# Side-chain edits in a minibinder against a DUF883 protein

The target is a DUF883 domain-containing protein from a Candidatus Rokubacteria bacterium.

Target sequence: MDSERARTMESAREAAARAADEAQSRVTRLSDRARDMARDVAHDADARVERLTGRPVESWTAALREYVRDNPLQAVAITVGLGYLIGKLTRR

Starting binder, a 64-residue helical minibinder: SISDEEMEGIYNPLKLLLELFPEPDIQEKLISALEIIAKKQSPEDQERFEEMIEKLKELIKEMQ

Predicted starting complex, target first:
């Protein structure tokens, strides 16, 4: 009797830990993707401004435009995902 | 299913995205990507996504 209850509670605890780990992993992947995108935009912006004007600030809009042109599905997926989260938080 | 607030939350940033990139080639690519995402939704949500896409297409026509 005690062994069966202990195994059931241990199994439930392991399932909760797994779910928490999956949630942490999803947050980490989103943070990494956001960091990589910011790095790519900044790097591409630097190269383009240096080529055209020598000023790094104004080229990030061109870099973002080229990213969206080359990656429309990812751009939309990010926008939809963020919009969904914003709407969910605003629901209250 | 997706609530009205969540749909509005999706629509407004998409509207801004299209306004930020008025180039027709980019807007066509964005709309095509949206249609792909809509087809992946549950049947319950797909109709709502398609209505949103039609509103965005009308927005594009007004910009031209």
């Amino acid at each position: 009797m005690d062994s069966e209850r202990a195994r059931t509670m241990e199994s439930a605890r392991e399932a909760a830990a797994r779910a928490a780990d999956e949630a942490q992993s999803r947050v980490t992947r989103l943070s990494d993707r956001a960091r990589d995108m910011a790095r790519d935009v900044a790097h591409d912006a630097d190269a383009r401004v240096e080529r055209l004007t020598g000023r790094p600030v104004e080229s990030w809009t061109a870099a973002l435009r080229e990213y969206v042109r080359d990656n429309p599905l990812q751009a939309v997926a990010i926008t939809v995902g963020l919009g969904y989260l914003i709407g969910k938080l605003t629901r209250r | 299913s997706i609530s009205d607030e969540e749909m509005e939350g999706i629509y407004n940033p998409l509207k801004l995205l299209l306004e930020l990139f008025p180039e027709p080639d980019i807007q066509e690519k964005l709309i095509s990507a949206l249609e792909i995402i809509a087809k992946k939704q549950s049947p319950e949500d797909q109709e709502r996504f398609e209505e949103m896409i039609e509103k965005l297409k009308e927005l594009i026509k007004e910009m031209q």

The site lies on the target's C-terminal helices. At one end, Leu64 and Val68 sit beside the positively charged Arg65 and Arg69. A largely nonpolar stretch follows, running from Pro72 and Leu73 through Val76, Thr79 and Val80 to Tyr84, and the site ends in a basic tail bearing Lys88 and Arg91. The binder's first helix lies along the tail and the residues leading up to it, while a loop and the second helix cover the arginine end and the middle.

All structures and changes in binding described here are computed predictions, not measurements. Each mutant is made from the best design so far and compared with it.

## E5M

E5M likely leaves complex formation unaffected. Glu5, on the binder's first helix, only grazes the target's Gly87, whereas methionine reaches the target's Arg91 and Arg92. Contact with these flexible terminal residues may be worth little, or may simply offset the loss of a negative charge near them. The edit is not kept.

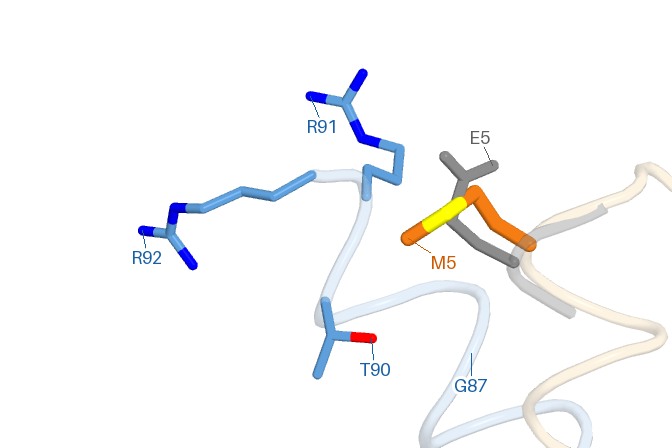
E5M near the target's Gly87, Thr90, Arg91 and Arg92, with the old side chain gray, the new one orange and target residues blue. The close-ups each come from a single predicted structure, whose polar contacts are dashed; the text goes by what most predictions agree on, which may be fewer bonds.

## E6M

Following E6M, the complex shows impaired binding in the prediction. The binder's Glu6 rests against the target's Tyr84 and Lys88, and methionine keeps both contacts, although the binder's Phe49, on the third helix, loses the target's Val80. Since local packing survives, the missing carboxylate is a plausible cause: a negative charge suits this basic tail even without a salt bridge. Glu6 stays.

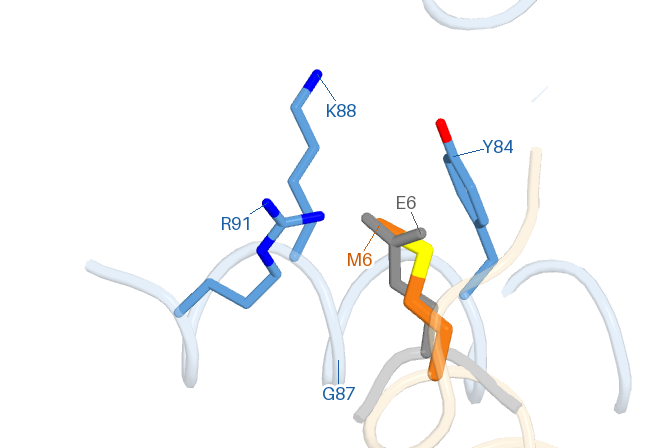
E6M beside the target's Tyr84, Gly87, Lys88 and Arg91.

## E6R

Here E6R lowers predicted binding. Arginine also lies against the target's Tyr84 and Lys88, but it brings a positive charge close to the target's Arg91. Repulsion probably replaces the attraction that glutamate offers, and the edit is dropped.

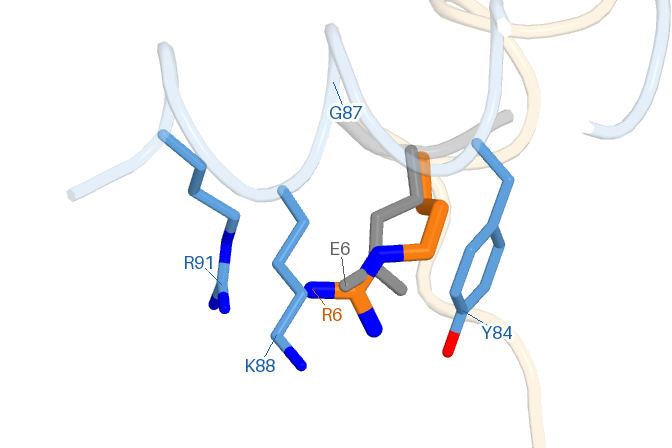
E6R with the target's Tyr84, Gly87, Lys88 and Arg91.

## E6T

It would seem that E6T leaves predicted affinity for the target lower. The short, neutral threonine still touches the target's Tyr84 but no longer reaches Lys88. All three replacements remove the negative charge, which suggests that glutamate's charge matters in addition to its length. The starting design remains the best so far.

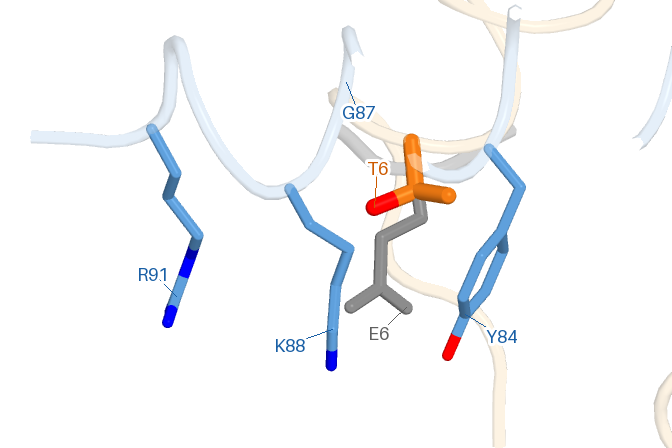
E6T and the target's Tyr84, Gly87, Lys88 and Arg91.

## G9Q and K29W

For G9Q with K29W, the predicted call is far worse. Gly9, on the binder's first helix, lightly brushes the target's Gly83 and Gly87, and Lys29, on the second, lies against the target's Arg69 and Pro72. The mutant cannot be placed reliably on the target, so its contacts are unknown. Either added bulk could obstruct the approach of the helices, but the two effects cannot be separated. Neither edit is kept.

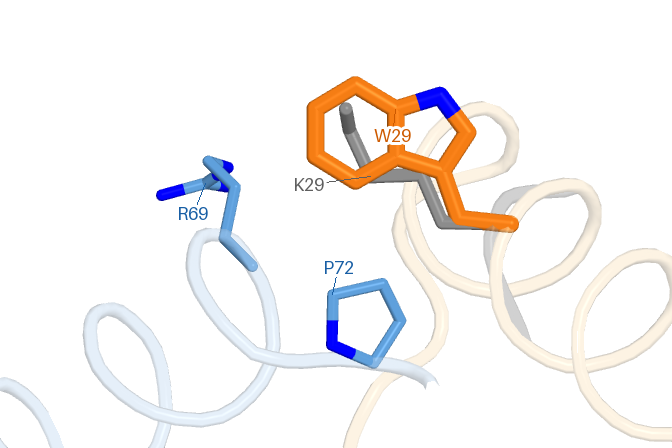
K29W near the target's Arg69 and Pro72, with the mutant laid onto the earlier design's pose.

## L30R and I36M

The variant carrying L30R and I36M is predicted to be a far weaker binder than the best design so far. On the binder's second helix, Leu30 fits against the target's Val68, Pro72 and Val76, while Ile36 only skims the target's Leu73. No dependable bound arrangement emerges for the mutant. Burying arginine's charge in a nonpolar patch is the more obvious suspect, though the methionine may contribute. Both edits are discarded.

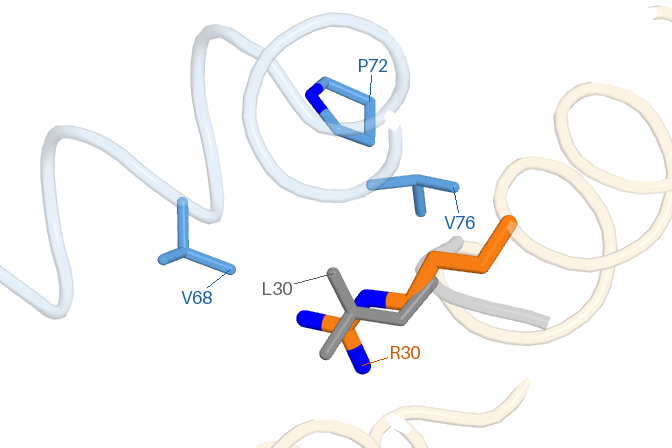
L30R among the target's Val68, Pro72 and Val76.

## A33N

A33N likely disfavors complex formation, and by a wide margin. The methyl group of the binder's Ala33 nestles among the target's Pro72, Leu73 and Val76, and with asparagine the way the chains meet becomes uncertain. A larger, polar side chain probably finds neither room nor hydrogen-bond partners here. Ala33 is retained.

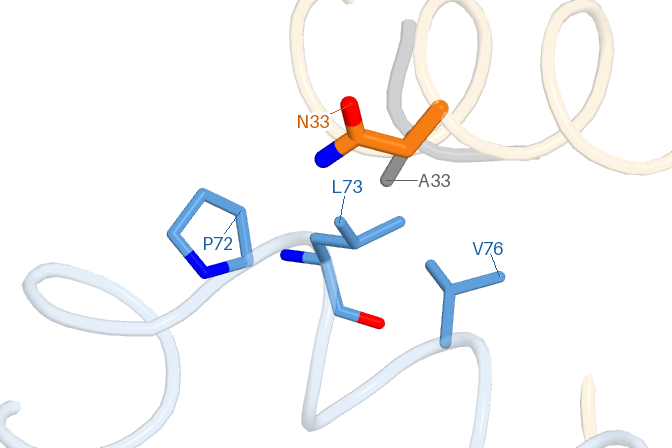
A33N facing the target's Pro72, Leu73 and Val76.

## L34Q

Following L34Q, the modelled complex shows essentially unchanged binding. Leu34, on the binder's second helix, touches the target's Val76, and glutamine does the same, while the binder's Ile36 settles against the target's Leu73. Glutamine's methylene groups may supply all the nonpolar surface needed at this position. With no gain, the edit is not adopted.

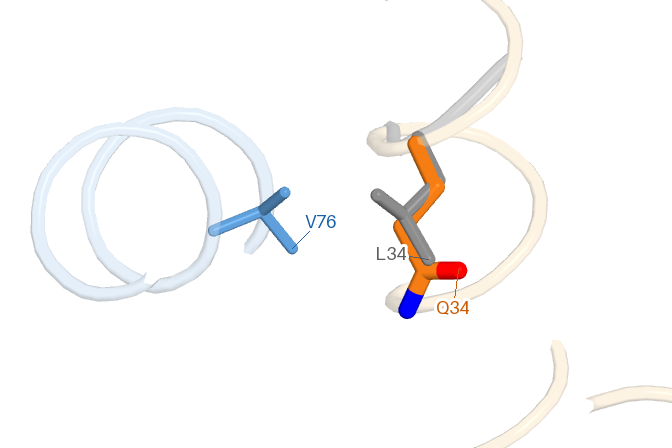
L34Q next to the target's Val76, with the old binder laid onto the new pose.

## I10A

Here I10A keeps predicted binding steady. Ile10, on the binder's first helix, spans the target's Val80, Gly83 and Tyr84, whereas alanine touches only Tyr84. The binder's Ile2 moves against that tyrosine and may make up some of the loss. A well-packed residue is thus not necessarily indispensable, though Ile10 stays in the design.

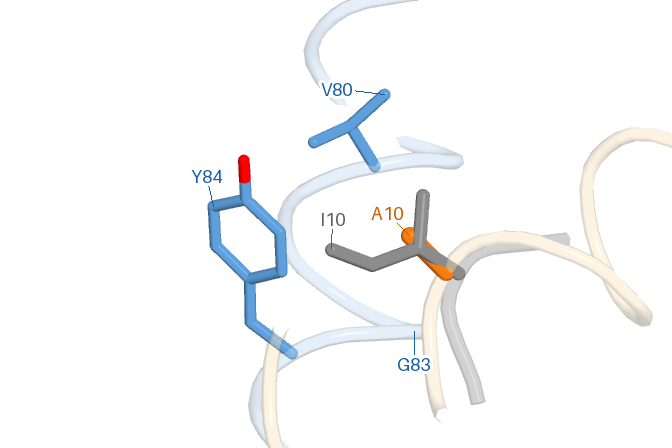
I10A opposite the target's Val80, Gly83 and Tyr84.

## F21H and I26H

It would seem that F21H with I26H leaves computed affinity lower. Phe21, in the binder's loop, covers the target's Leu64, Arg65 and Val68, and histidine gives up Leu64. At binder position 26, on the second helix, histidine trades isoleucine's contact with the target's Arg65 for Val68, keeps Arg69 and hydrogen-bonds to its backbone. The binder's Glu6 also gains a salt bridge to the target's Arg91.

These new polar interactions apparently do not repay the loss of two hydrophobic side chains, although neither edit can be blamed individually. The pair is rejected.

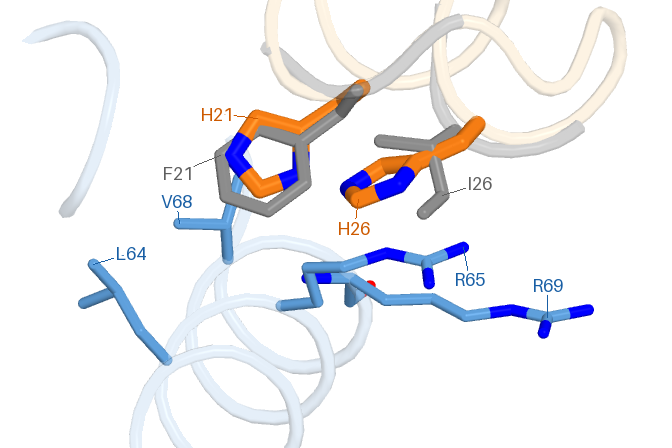
F21H and I26H with the target's Leu64, Arg65, Val68 and Arg69, the old binder laid onto the new pose.

## E5D and L17F

For E5D with L17F, the computed call is worse. On the binder's first helix, Asp5 touches the target's Arg91, and Phe17 keeps leucine's contact with the target's Thr79 while extending to Val68. Meanwhile the binder's Phe21 loses Val68, and its Leu30 loses the target's Pro72. The new ring may displace its neighbors, but a role for the aspartate cannot be excluded. Neither edit goes forward.

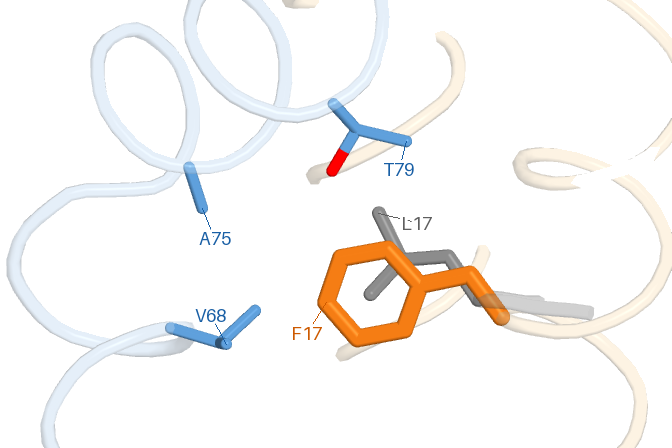
L17F near the target's Val68, Ala75 and Thr79.

## K29M

The K29M variant is expected to be a weaker binder than the best design so far. Methionine keeps the target's Pro72 but loses lysine's contact with Arg69, and the binder's Ile26 also parts from that arginine. Removing a positive charge near an arginine might seem helpful, so looser packing is a likelier, if tentative, explanation. Lys29 stays.

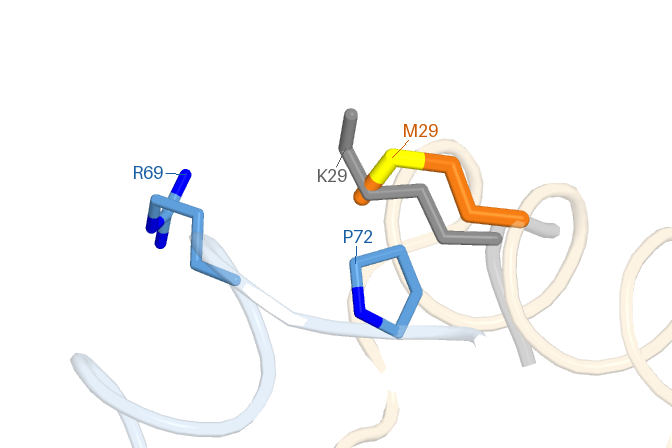
K29M beside the target's Arg69 and Pro72.

## F21L

F21L likely favors complex formation. Leucine in the binder's loop meets the same target residues as phenylalanine, namely Leu64, Arg65 and Val68, so the differences lie elsewhere. The binder's Pro13, Ile26 and Ile36 gain contact with the target's Thr79, Val68 and Leu73, respectively, while its Leu30 loses Pro72.

A smaller side chain that is still hydrophobic may let the binder seat itself better along the site. Histidine is also smaller, but it is polar and, in its double mutant, does not hold the target's Leu64. F21L becomes the best design so far.

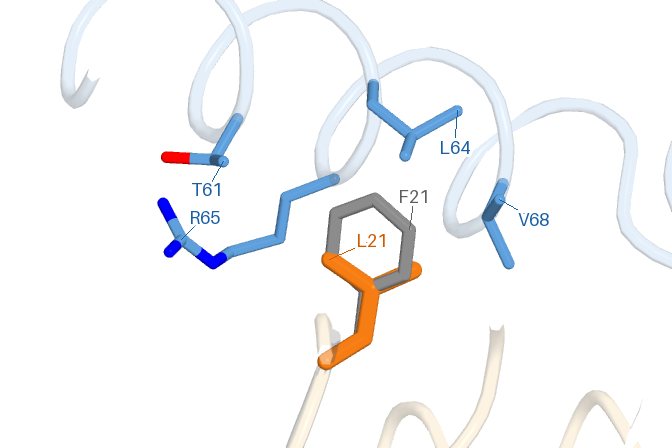
F21L among the target's Thr61, Leu64, Arg65 and Val68, with the old binder laid onto the new pose.

## P13Q

Following P13Q, the complex shows improved binding in the model. Pro13, within the binder's first helix, touches the target's Thr79, whereas glutamine reaches along to Gly83 and Ile86. The binder's Leu17 now packs against Thr79, and its Leu20 against the target's Leu64.

The target's Gly83 has no side chain, leaving room for a long partner. Glutamine also restores the backbone hydrogen-bond donor that proline lacks, which may steady the helix. P13Q is carried forward with F21L.

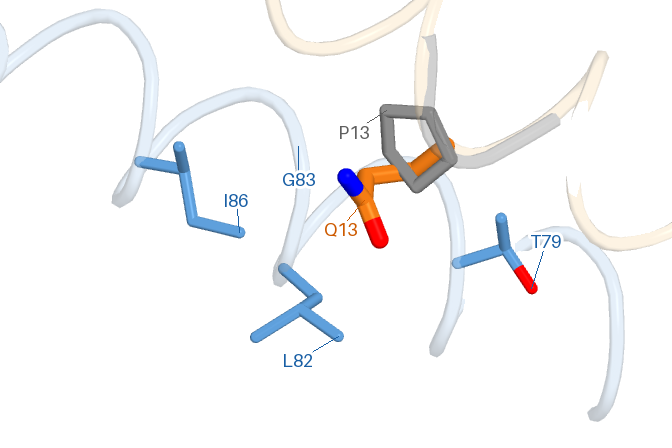
P13Q with the target's Thr79, Leu82, Gly83 and Ile86, the old binder laid onto the new pose.

## E5S and L20T

Here E5S with L20T raises predicted binding. The binder's Glu5 makes only glancing contact with the target's Gly87 and Arg92, whereas serine hydrogen-bonds to the backbone of Gly87. At the other end of the first helix, Leu20 lies against the target's Trp60 and Leu64, while threonine merely brushes Thr61 and Leu64. The binder's Lys29 also leaves the target's Arg69, so that contact is evidently not essential.

The hydrogen bond is an appealing explanation, but a smaller residue 20 could also help, and neither edit is tested alone. Both join the best design so far.

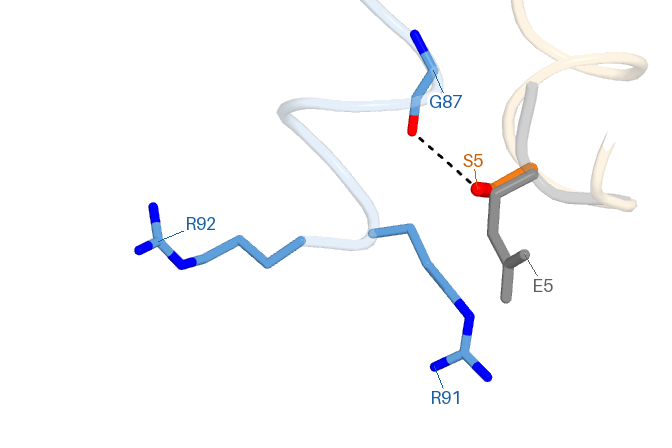
E5S near the target's Gly87, Arg91 and Arg92.

## L30Y

It would seem that L30Y leaves predicted affinity far lower. The binder's Leu30 bridges the target's Val68 and Val76, but tyrosine retains only Val76, and the return of the binder's Lys29 to the target's Arg69 does not compensate. The rigid, hydroxyl-bearing ring probably fits this patch poorly, in keeping with the outcome of the mutant containing L30R. Leu30 stays.

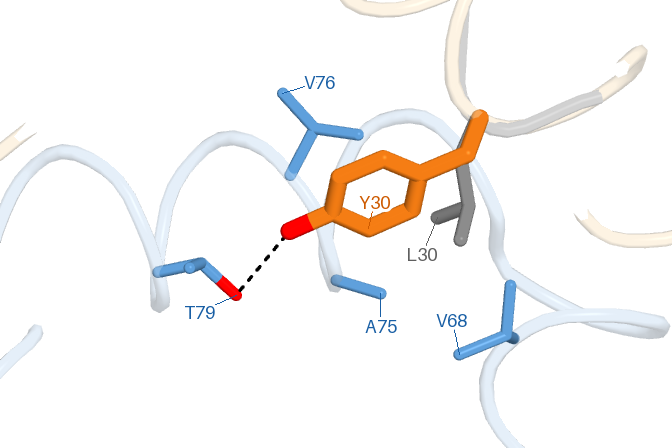
L30Y among the target's Val68, Ala75, Val76 and Thr79, with the old binder laid onto the new pose.

## A33F

For A33F, the modelled call is far worse. Phenylalanine keeps the target's Pro72 and Leu73 but loses Val76. Although the binder's Leu30 regains Pro72, its Ile26, Ile36 and Ile37 lose the target's Val68, Leu73 and Ala77, respectively, as if the ring wedges the second helix away. Polar asparagine and nonpolar phenylalanine both fare badly here, which points to size as the constraint. The edit is not kept.

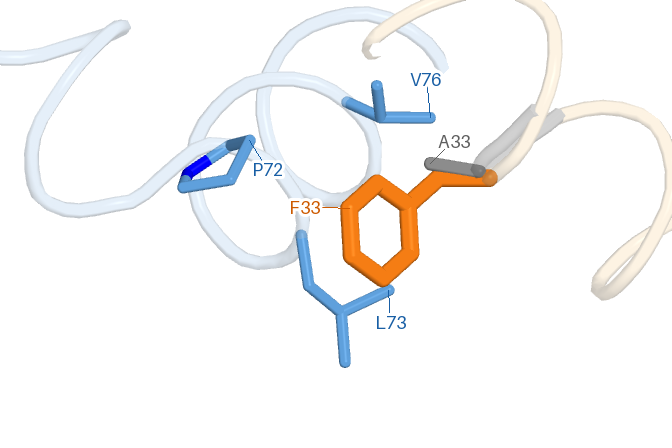
A33F against the target's Pro72, Leu73 and Val76, with the old binder laid onto the new pose.

## The final design

The best design overall carries E5S, P13Q, L20T and F21L. It is predicted to bind far better than the starting design, and its interface is modelled with confidence.

Final sequence: SISDSEMEGIYNQLKLLLETLPEPDIQEKLISALEIIAKKQSPEDQERFEEMIEKLKELIKEMQ

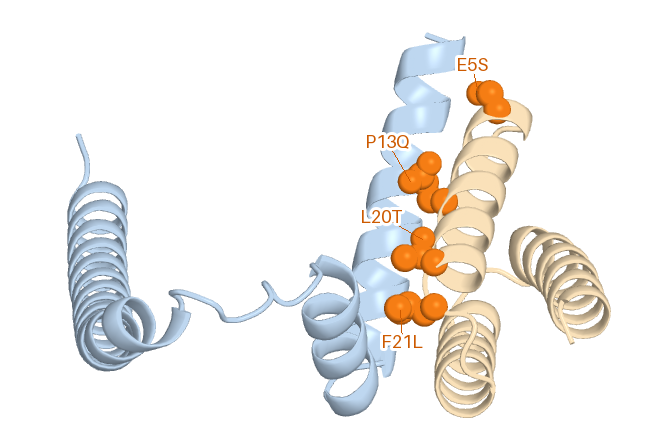
The final complex, with the target pale blue, the binder pale orange and the side chains that differ from the start as orange spheres.

## What this target wants from a binder

The predictions favor a close, nonpolar fit against the target's Val68, Pro72, Leu73 and Val76. The most sensitive binder positions appear to be 33, which needs a side chain as small as alanine, and 30, which suits leucine. Ile26 and Ile37 flank them, and Leu14, Leu17 and Phe49 extend the surface over the target's Thr79 and Val80, though none of these is edited alone. Binder positions 10 and 34 are more forgiving, accepting alanine and glutamine, respectively.

Toward the ends of the site, the models prefer leucine to phenylalanine at binder position 21, glutamine to proline at 13 and lysine to methionine at 29. Ser5 and Thr20 are favored as a pair. Acidic residues complement both basic ends: the binder's Glu6 is preferred near the target's Lys88 and Arg91, and its unedited Glu23 and Asp25 form salt bridges with the target's Arg65 and Arg69.

The predictions argue against losing the negative charge at binder position 6, enlarging position 33 or placing a bulky polar group at 30. They also caution against adding a contact or hydrogen bond at the expense of the hydrophobic packing around it.